The target is a DUF1579 domain-containing protein from Sphingomonadaceae.

Target sequence: MIRHSTPCIFALAAMLSLFPAAAQEAEQPPAPPAQPGCEGLAYRAFDFWIGDWEVRTPDGQLAGTNSIQPINGGCALLERYSQGGNPAGQSYNFYDPVREIWTQLWLSPGVIIRIEGPIAEPGTLTLAGTITYTNQPAPRAFTGRWTLQEDGTVLQEFWEQDPGSGEWTNWFTGIYIRSD

Starting nanobody, numbered sequentially along the chain: QVQLQESGGGLVQAGGSLRLSCAASGRTDSIFVMGWFRQAPGKEREFVAAIRLLFNTTKYVDSVKGRFTISRDNSKNTVYLEMNSLKPEDTAVYYCGAGLTMGKKEDRLDYYDYWGQGTQVTVSS

The predicted pose of the binder on its target:
Amino acid sequence: MIRHSTPCIFALAAMLSLFPAAAQEAEQPPAPPAQPGCEGLAYRAFDFWIGDWEVRTPDGQLAGTNSIQPINGGCALLERYSQGGNPAGQSYNFYDPVREIWTQLWLSPGVIIRIEGPIAEPGTLTLAGTITYTNQPAPRAFTGRWTLQEDGTVLQEFWEQDPGSGEWTNWFTGIYIRSD
Amino acid sequence: QVQLQESGGGLVQAGGSLRLSCAASGRTDSIFVMGWFRQAPGKEREFVAAIRLLFNTTKYVDSVKGRFTISRDNSKNTVYLEMNSLKPEDTAVYYCGAGLTMGKKEDRLDYYDYWGQGTQVTVSS
Repeated sequence: MIRHSTPCIFALAAMLSLFPAAAQEAEQPPAPPAQPGCEGLAYRAFDFWIGDWEVRTPDGQLAGTNSIQPINGGCALLERYSQGGNPAGQSYNFYDPVREIWTQLWLSPGVIIRIEGPIAEPGTLTLAGTITYTNQPAPRAFTGRWTLQEDGTVLQEFWEQDPGSGEWTNWFTGIYIRSD
Repeated sequence: QVQLQESGGGLVQAGGSLRLSCAASGRTDSIFVMGWFRQAPGKEREFVAAIRLLFNTTKYVDSVKGRFTISRDNSKNTVYLEMNSLKPEDTAVYYCGAGLTMGKKEDRLDYYDYWGQGTQVTVSS
């Protein structure tokens, strides 16, 4: 039933009309309560990676540039990796306070990385899980480690396990040098 | 599903230069490593240089460091091998290979899933 107007038109609306305009115009909803922030020390364990970086191999070759910035009020870090000025991959990085672990999900054309791990030492984060190449039949074991260096650079080391031999090989080693 | 075509080989005097090209076609979005190998008569195919495409990083066999440069042109799905200061011992058939996964095994033959037909490089003394 549509409510057009009135009562309209009279006093019986008095019971309803005594309140109606006030309901629409008089009350702004109260501000929502402040939500619990992502502000505990565990949420800050990966903050050493925040920044804009050049990423170089140990022999000095430029692999690309990487921007890691907090999102969602510090609940997660967004990685945006570029090579030659073109976007080349992204990851979400976040602390799960229920499981007490950090997680990274990396996505790029043809590659999915899902790794996670507990916080052990300040300035270091080690995550383990899988890498999936979409052109291969099964995921492979994969680990990553980030280490804040004394000179302010960040060392990033990834390893992949060969599914046939079980051998672990270095997938990538990067030295992050601030460009901001 | 990946095809590789080498070009740019030929005859050159010692001390000279050549530039090899490897053009990839087909499912090129599945390629993560491209490499150059060479095979001299009576010898096994050996590693020369590789480039890992996700990170644009390179590796060389020691005997060619400082003389050879591997590079890529993303717009052409092409990898190059610039060979300077060529020596008679660089004489070989040069093969381009493509690998479908990333790893630090780019100097091993069994890591590559596709191969070109090869191009002859002959360095005369």

All structures and binding effects here are computed, and none is measured.

We begin in the binder's CDR2, mutating Leu54 to Tyr and Phe55 to Trp. Modeling suggests that the binder loses much of its affinity. In the starting design, Leu54 rests on the target's Trp171 and hydrogen-bonds through its backbone to Gln83, while Phe55 lies against the target's Tyr81, Trp171 and Phe172. The variant has no reliable placement. Two larger rings may crowd this aromatic patch, so the starting design remains our template, the best so far.

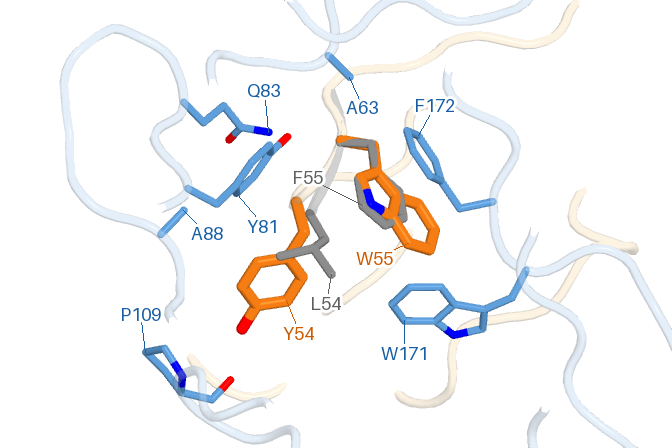
Leu54 to Tyr and Phe55 to Trp, laid onto the earlier pose near the target's Tyr81, Trp171 and Phe172, with old side chains gray, new ones orange and target residues blue. The close-ups each come from a single predicted structure, whose polar contacts are dashed; the text follows the consensus of the predictions, so the two can differ.

Next we evaluate Phe55 to Lys, with Leu100 to Ile and Met102 to Leu in CDR3, which is predicted to hurt binding badly. In the template, Met102 touches the target's Tyr133 and Trp171, and the backbone of Leu100 bonds to its Asn135. No dependable pose emerges. Putting a charge among aromatic rings is a plausible cause, but the three mutations share the result.

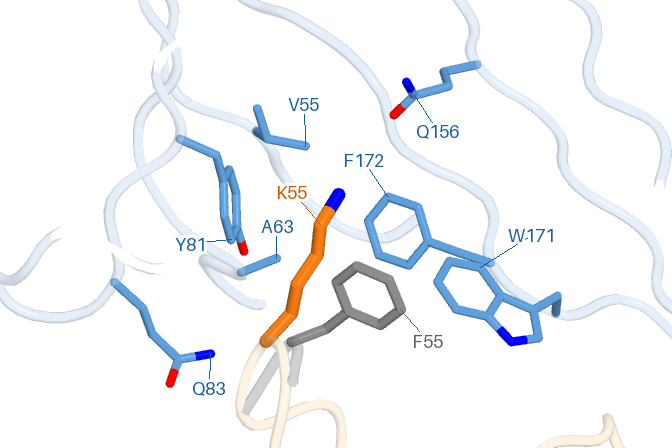
Phe55 to Lys, laid onto the earlier pose beside the target's Tyr81, Trp171 and Phe172.

Now, when it comes to Ser30 to Ala in CDR1, with Leu100 to Gly and Thr101 to Leu, predicted binding gets far worse. The template's Ser30 and Leu100 both make backbone hydrogen bonds to the target's Asn135, and Thr101 sits against its Tyr133 and Gln136. Backbone bonds can survive a side-chain swap, but glycine may loosen the loop that positions them. Without a trustworthy pose, that stays a guess.

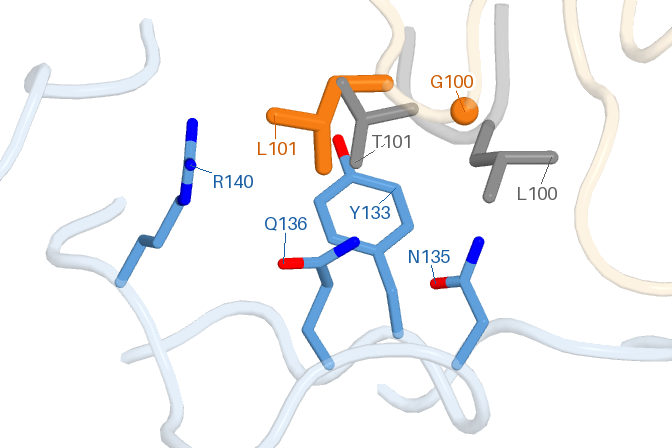
Thr101 to Leu and Leu100 to Gly near the target's Tyr133, Asn135 and Gln136.

Carrying Arg52 to Lys, Thr57 to Val and Thr101 to Gly, the modeled complex appears much less stable than the template. Arg52 had donated a hydrogen bond to the backbone of the target's Trp171, and the binder's Thr57 had touched the target's own Thr57 and Ala63. The variant cannot be placed with confidence. The first two swaps are conservative, whereas glycine removes the side chain facing the target's Tyr133, making it the likelier suspect.

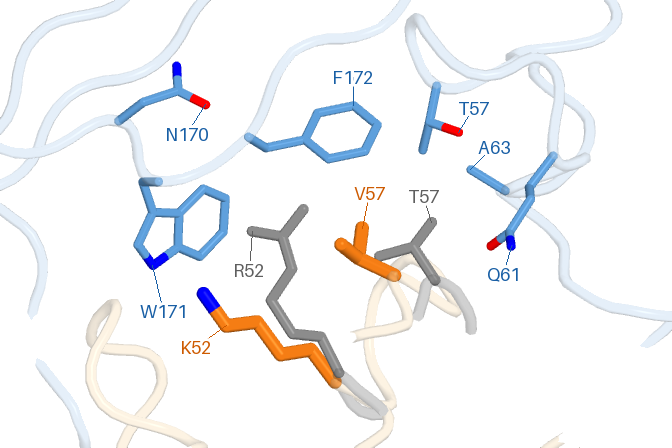
Thr57 to Val and Arg52 to Lys near the target's Thr57, Ala63 and Trp171.

With Ser30 to Asp and Arg52 to Lys, modeling suggests that the binder gains affinity. Asp30 keeps serine's contacts with the target's Asn135. Lys52 gives up the hydrogen bond and only grazes the target's Asn170 and Trp171, while the binder's Arg108 picks up a salt bridge to Glu167. That bridge may help, though the local contacts hardly explain the gain. This pair goes forward as the new template.

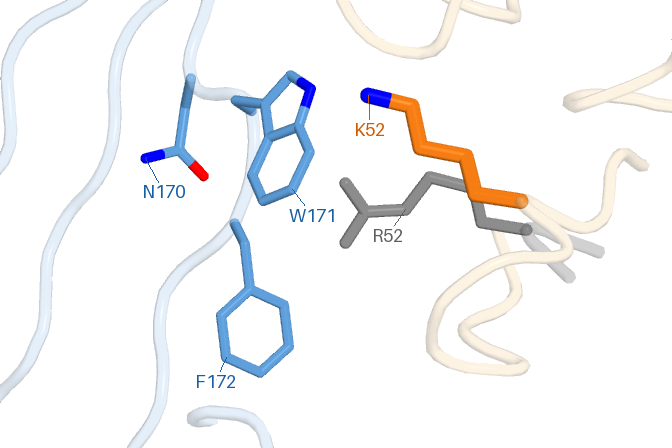
Arg52 to Lys beside the target's Asn170, Trp171 and Phe172.

We then test Asp30 to Tyr with Gly103 to Glu in CDR3, and the predicted harm to binding is large. Tyr30 preserves the contacts with the target's Asn135. Glu103 reaches the target's Arg140 for a salt bridge, but also lands close to its Glu160 and Asp162, and the binder's Arg108 bridge disappears. Repulsion between the acids may outweigh the new attraction, in a spot where glycine barely met the surface.

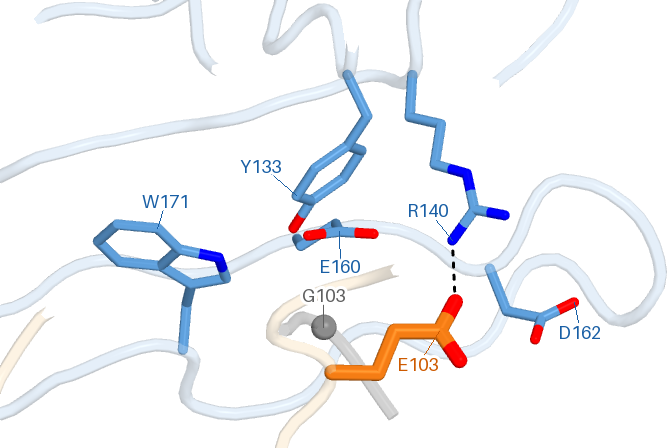
Gly103 to Glu among the target's Arg140, Glu160 and Asp162.

As for Leu53 to Phe with Thr57 to Glu, both in CDR2, predicted binding falls sharply. Leu53 had only brushed the target's Gln83, and the binder's Thr57 had leaned on its namesake across the interface. With no credible pose, we can only suppose that the ring disturbs the loop or that glutamate dislikes a small packing site.

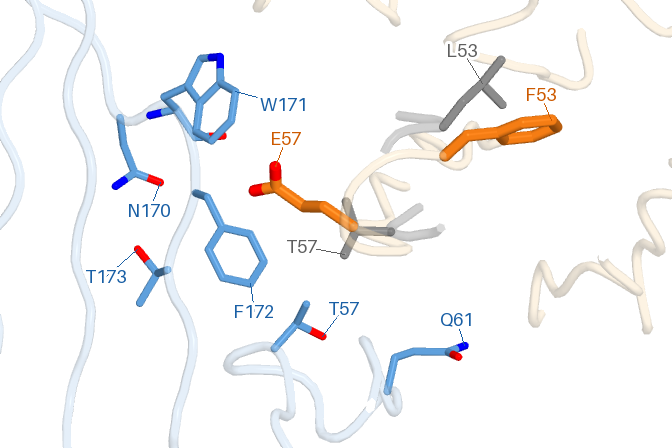
Thr57 to Glu and Leu53 to Phe, with the target's Thr57, Gln61 and Trp171.

With Phe32 to Met in CDR1, Thr101 to Gly and Lys104 to Gly, the computed complex appears less stable than the template. Met32 holds the target's Val111 and Tyr133 but loses Gly110. Gly101 gives up nearly all the packing on the target's Tyr133, Gln136 and Arg140, and the binder's Leu100 loses its bond to Asn135. Position 104 makes little contact either way. Thinner packing probably costs more than is recovered by new hydrogen bonds from the binder's Lys52 and Leu53.

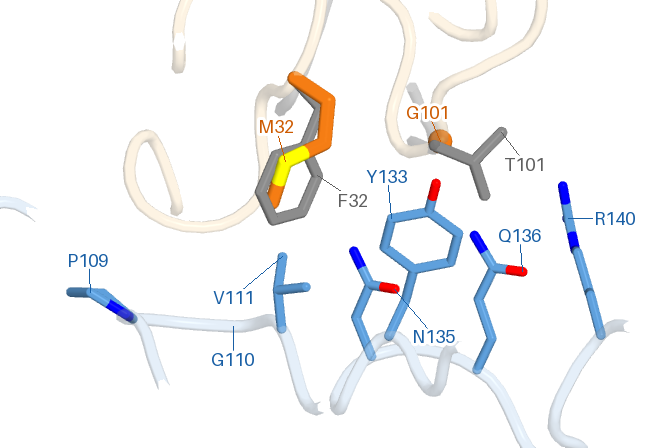
Phe32 to Met and Thr101 to Gly near the target's Val111, Tyr133 and Gln136.

Modeling of Phe55 to Leu with Met102 to Leu suggests a large loss of affinity. Both original side chains touch the target's Trp171, and the variant finds no convincing pose. Leucine is still hydrophobic, but it offers neither a flat ring nor methionine's flexible reach, so shape may matter here as well as greasiness.

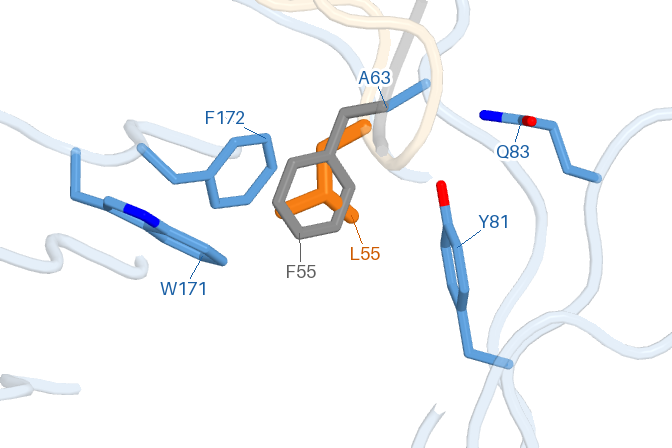
Phe55 to Leu facing the target's Tyr81, Trp171 and Phe172.

The next round evaluates Asp30 back to Ser with Phe32 to Trp, which neither helps nor hurts predicted binding appreciably. Trp32 still meets the target's Val111 and Tyr133, but the pose shifts and Ser30 lets go of Asn135. CDR2 gains bonds to the target's Gln83 and Tyr81 and packing on Trp106, while losing contacts with Trp171, Thr57 and Gln61. The exchange seems to balance, and we keep the template.

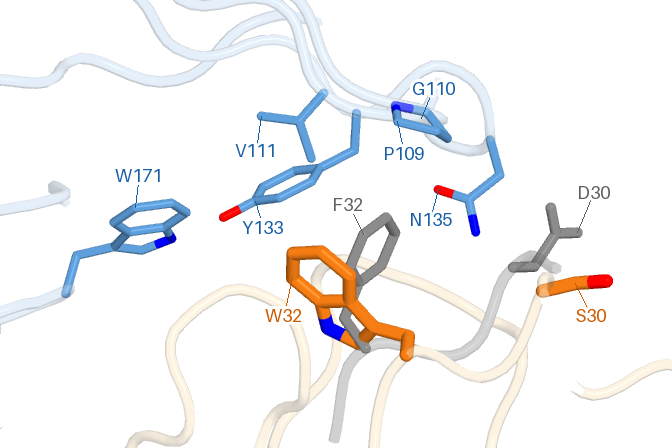
Phe32 to Trp and Asp30 to Ser near the target's Val111, Tyr133 and Asn135.

Turning to Phe32 to Val, Thr58 to Ala and Leu100 to Lys, predicted binding stays about where it was. Val32 has no lasting contact, Ala58 loses threonine's hydrogen bonds to the target's Gln61, and Lys100 merely skims Asn135. Again the binder shifts, with CDR2 picking up bonds to the target's Gln83 and Tyr81 and packing on Trp106. That may compensate, but the template stands.

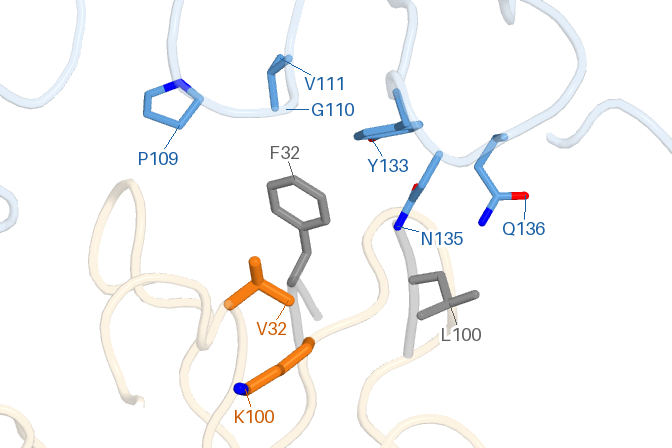
Phe32 to Val and Leu100 to Lys near the target's Val111, Tyr133 and Asn135.

Bearing Leu53 to Thr and Leu54 to Tyr, the modeled complex looks far less stable than the template. Leu53 has little contact to lose, whereas Leu54 engages the target's Gln83 and Trp171. This is the second variant with Tyr54 that cannot be reliably placed, hinting that the ring fits poorly, although it has never been tested alone.

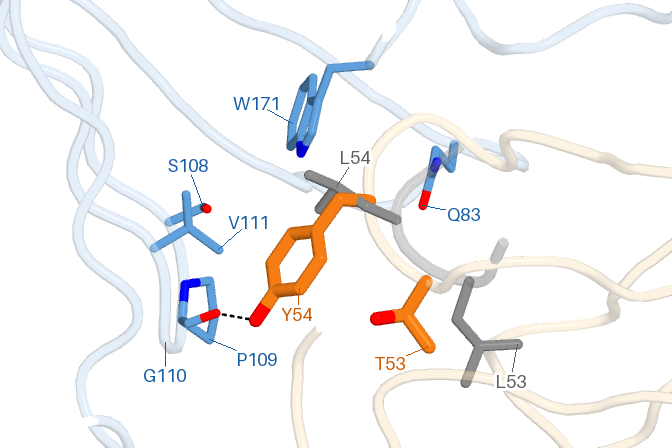
Leu54 to Tyr and Leu53 to Thr near the target's Gln83, Pro109 and Trp171.

Upon Leu53 to Ala and Gly103 to Asp, modeling suggests a steep drop in affinity. Ala53 makes a backbone bond to the target's Gln83, and Asp103 bonds to Gln136 and pairs with Arg140. But the pose moves, and despite some new contacts elsewhere, CDR1 loses its hold on the target's Asn135 and Val111. Both acids tried at position 103 reach Arg140 in much poorer designs, so this position may need to stay small and neutral.

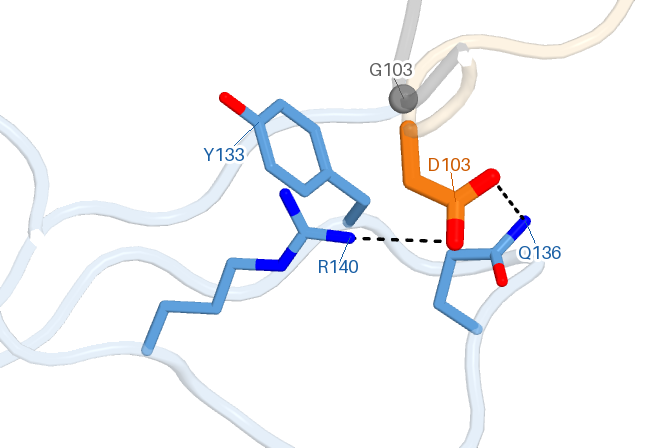
Gly103 to Asp beside the target's Tyr133, Gln136 and Arg140, with the old binder laid onto the new pose.

Now we evaluate Thr57 to Val with Tyr111 to Phe in the binder's CDR3, which is predicted to help binding. Each mutation removes a hydroxyl. Val57 still rests on the target's Thr57, the binder's residue 111 has no steady contact before or after, and its Asn56 regains packing on the target's Gln83. A nonpolar side chain may suit position 57, but the contacts leave the cause open. Both mutations enter the template.

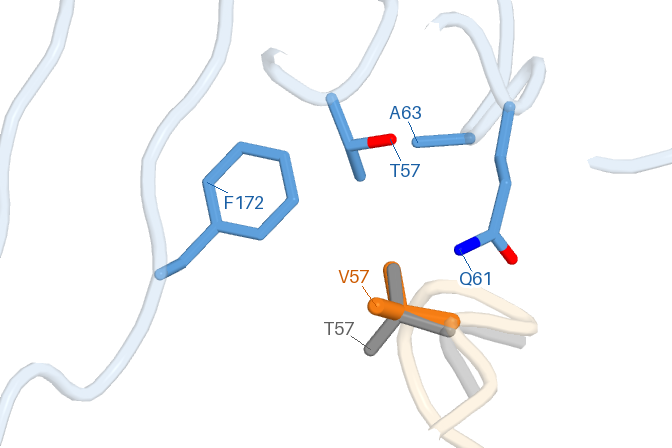
Thr57 to Val near the target's Thr57, Ala63 and Phe172.

When it comes to Phe55 to Arg with Lys104 to Leu, predicted binding gets much worse. Arg55 still lies on the three target aromatics and adds hydrogen bonds to Gln83 and Gln156. Leu104 trades the salt bridge that lysine makes in this template, to the target's Asp162, for packing on Glu160 and Thr169. The pose shifts, pulling CDR1 off the target's Asn135 and Val111. The new contacts may not repay the cost of setting a charge among those rings.

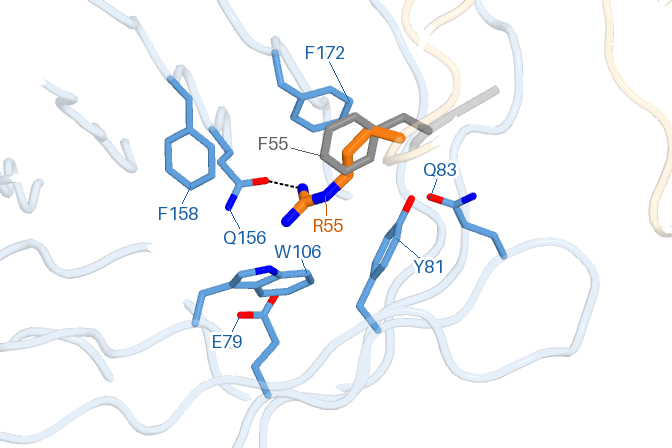
Phe55 to Arg among the target's Tyr81, Gln83, Gln156 and Phe172.

With Leu54 to Lys and Phe55 to Leu, the computed complex appears much less stable than the template. The pair replaces both CDR2 side chains that cover the target's Trp171, one with a charge and one with a smaller group, and no firm pose results. Losing that hydrophobic cover is a reasonable explanation.

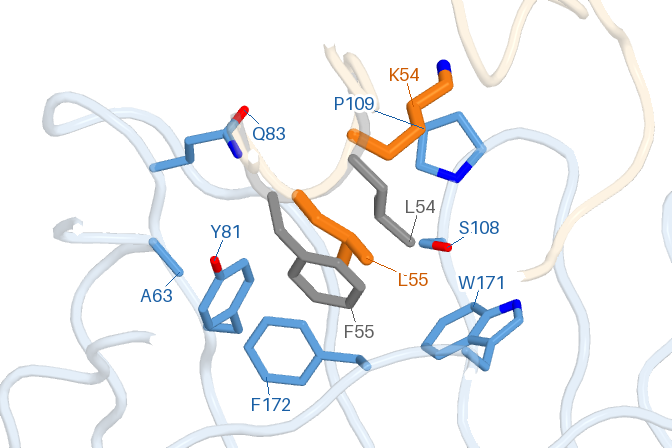
Leu54 to Lys and Phe55 to Leu, laid onto the earlier pose near the target's Tyr81, Trp171 and Phe172.

For Val57 to Leu, Thr101 to Ile and Lys104 to Gly, modeling suggests a gain in affinity. Leu57 reaches beyond the target's Thr57 to Ala63 and Phe172. Ile101 loses a hydrogen bond to the target's Arg140 but keeps packing on it, Tyr133 and Gln136. Gly104 bonds through its backbone to the target's Thr169, and the binder's Lys105 takes over the bridge to Asp162. The binder's Lys52 also bonds to the backbone of Trp171, though its Arg72 loses a bond to Gln83. Fuller hydrophobic packing probably contributes, and all three mutations join the template.

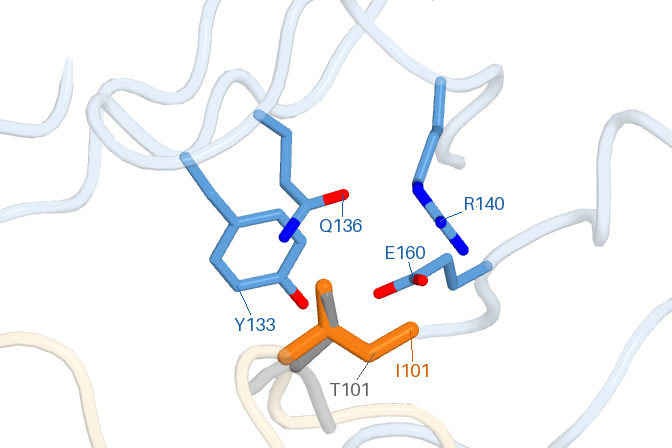
Thr101 to Ile against the target's Tyr133, Gln136 and Arg140.

We evaluate Phe32 to Tyr, Leu54 to Ser and Thr58 to Lys, which together are predicted to hurt binding severely. Tyr32 bonds to the backbone of the target's Pro109 but stops packing on Gly110 and Tyr133. Ser54 makes a backbone bond to the target's Gln83 but leaves Trp171, and Lys58 loses both bonds to Gln61. The binder's Leu57 also leaves Ala63, and its Arg108 bridge breaks. The new polar contacts seem a poor trade, so the template stays.

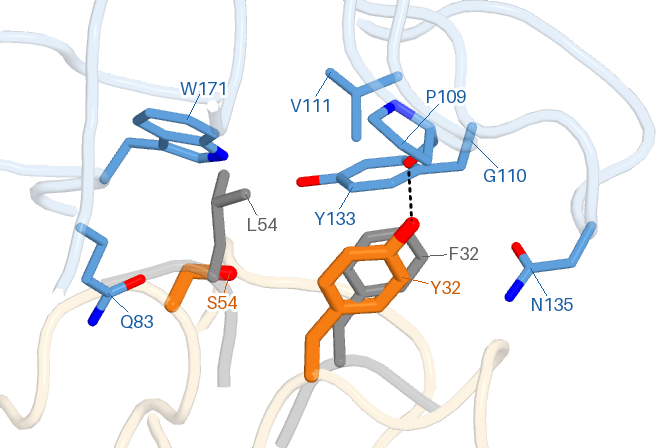
Phe32 to Tyr and Leu54 to Ser near the target's Gln83, Pro109, Val111 and Trp171.

The best design overall is therefore the one from round 17, with a confidently modeled interface and predicted binding far better than at the start. It carries Ser30 to Asp, Arg52 to Lys, Thr57 to Leu, Thr101 to Ile, Lys104 to Gly and Tyr111 to Phe.

Final sequence: QVQLQESGGGLVQAGGSLRLSCAASGRTDDIFVMGWFRQAPGKEREFVAAIKLLFNLTKYVDSVKGRFTISRDNSKNTVYLEMNSLKPEDTAVYYCGAGLIMGGKEDRLDFYDYWGQGTQVTVSS

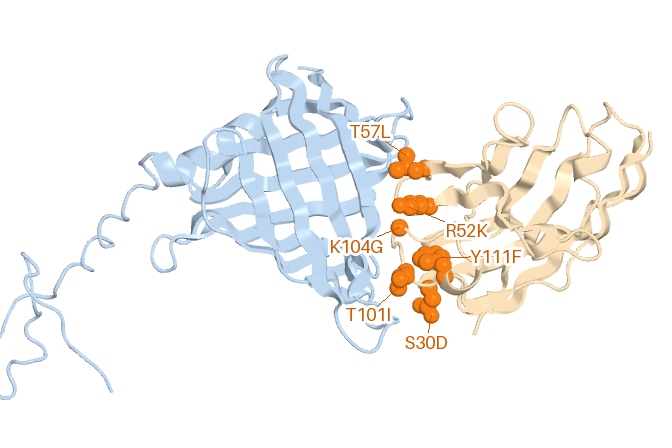
The whole final complex, with the target pale blue, the binder pale orange and side chains that differ from the start as orange spheres.

So what does this target want? Remembering that the mutations always came in groups, the predictions favor hydrophobic cover for its Tyr81, Trp171 and Phe172, supplied by the binder's Leu54, Phe55 and Met102, with Leu57 extending that cover to Ala63. They favor another packing patch around the target's Tyr133, served by the binder's Phe32 and Ile101, though position 32 can vary when the pose adjusts.

Around these patches, the favored design makes backbone bonds from positions 30 and 100 to the target's Asn135 and from Gly104 to Thr169. Its Thr58 bonds to the target's Gln61, its Lys52 to the backbone of Trp171, and its Lys105 and Arg108 pair with Asp162 and Glu167.

The predictions argue against replacing the binder's Leu54 or Phe55, adding an acid at 103 or stripping position 101 to glycine. They also warn against trading established packing for an extra hydrogen bond or salt bridge.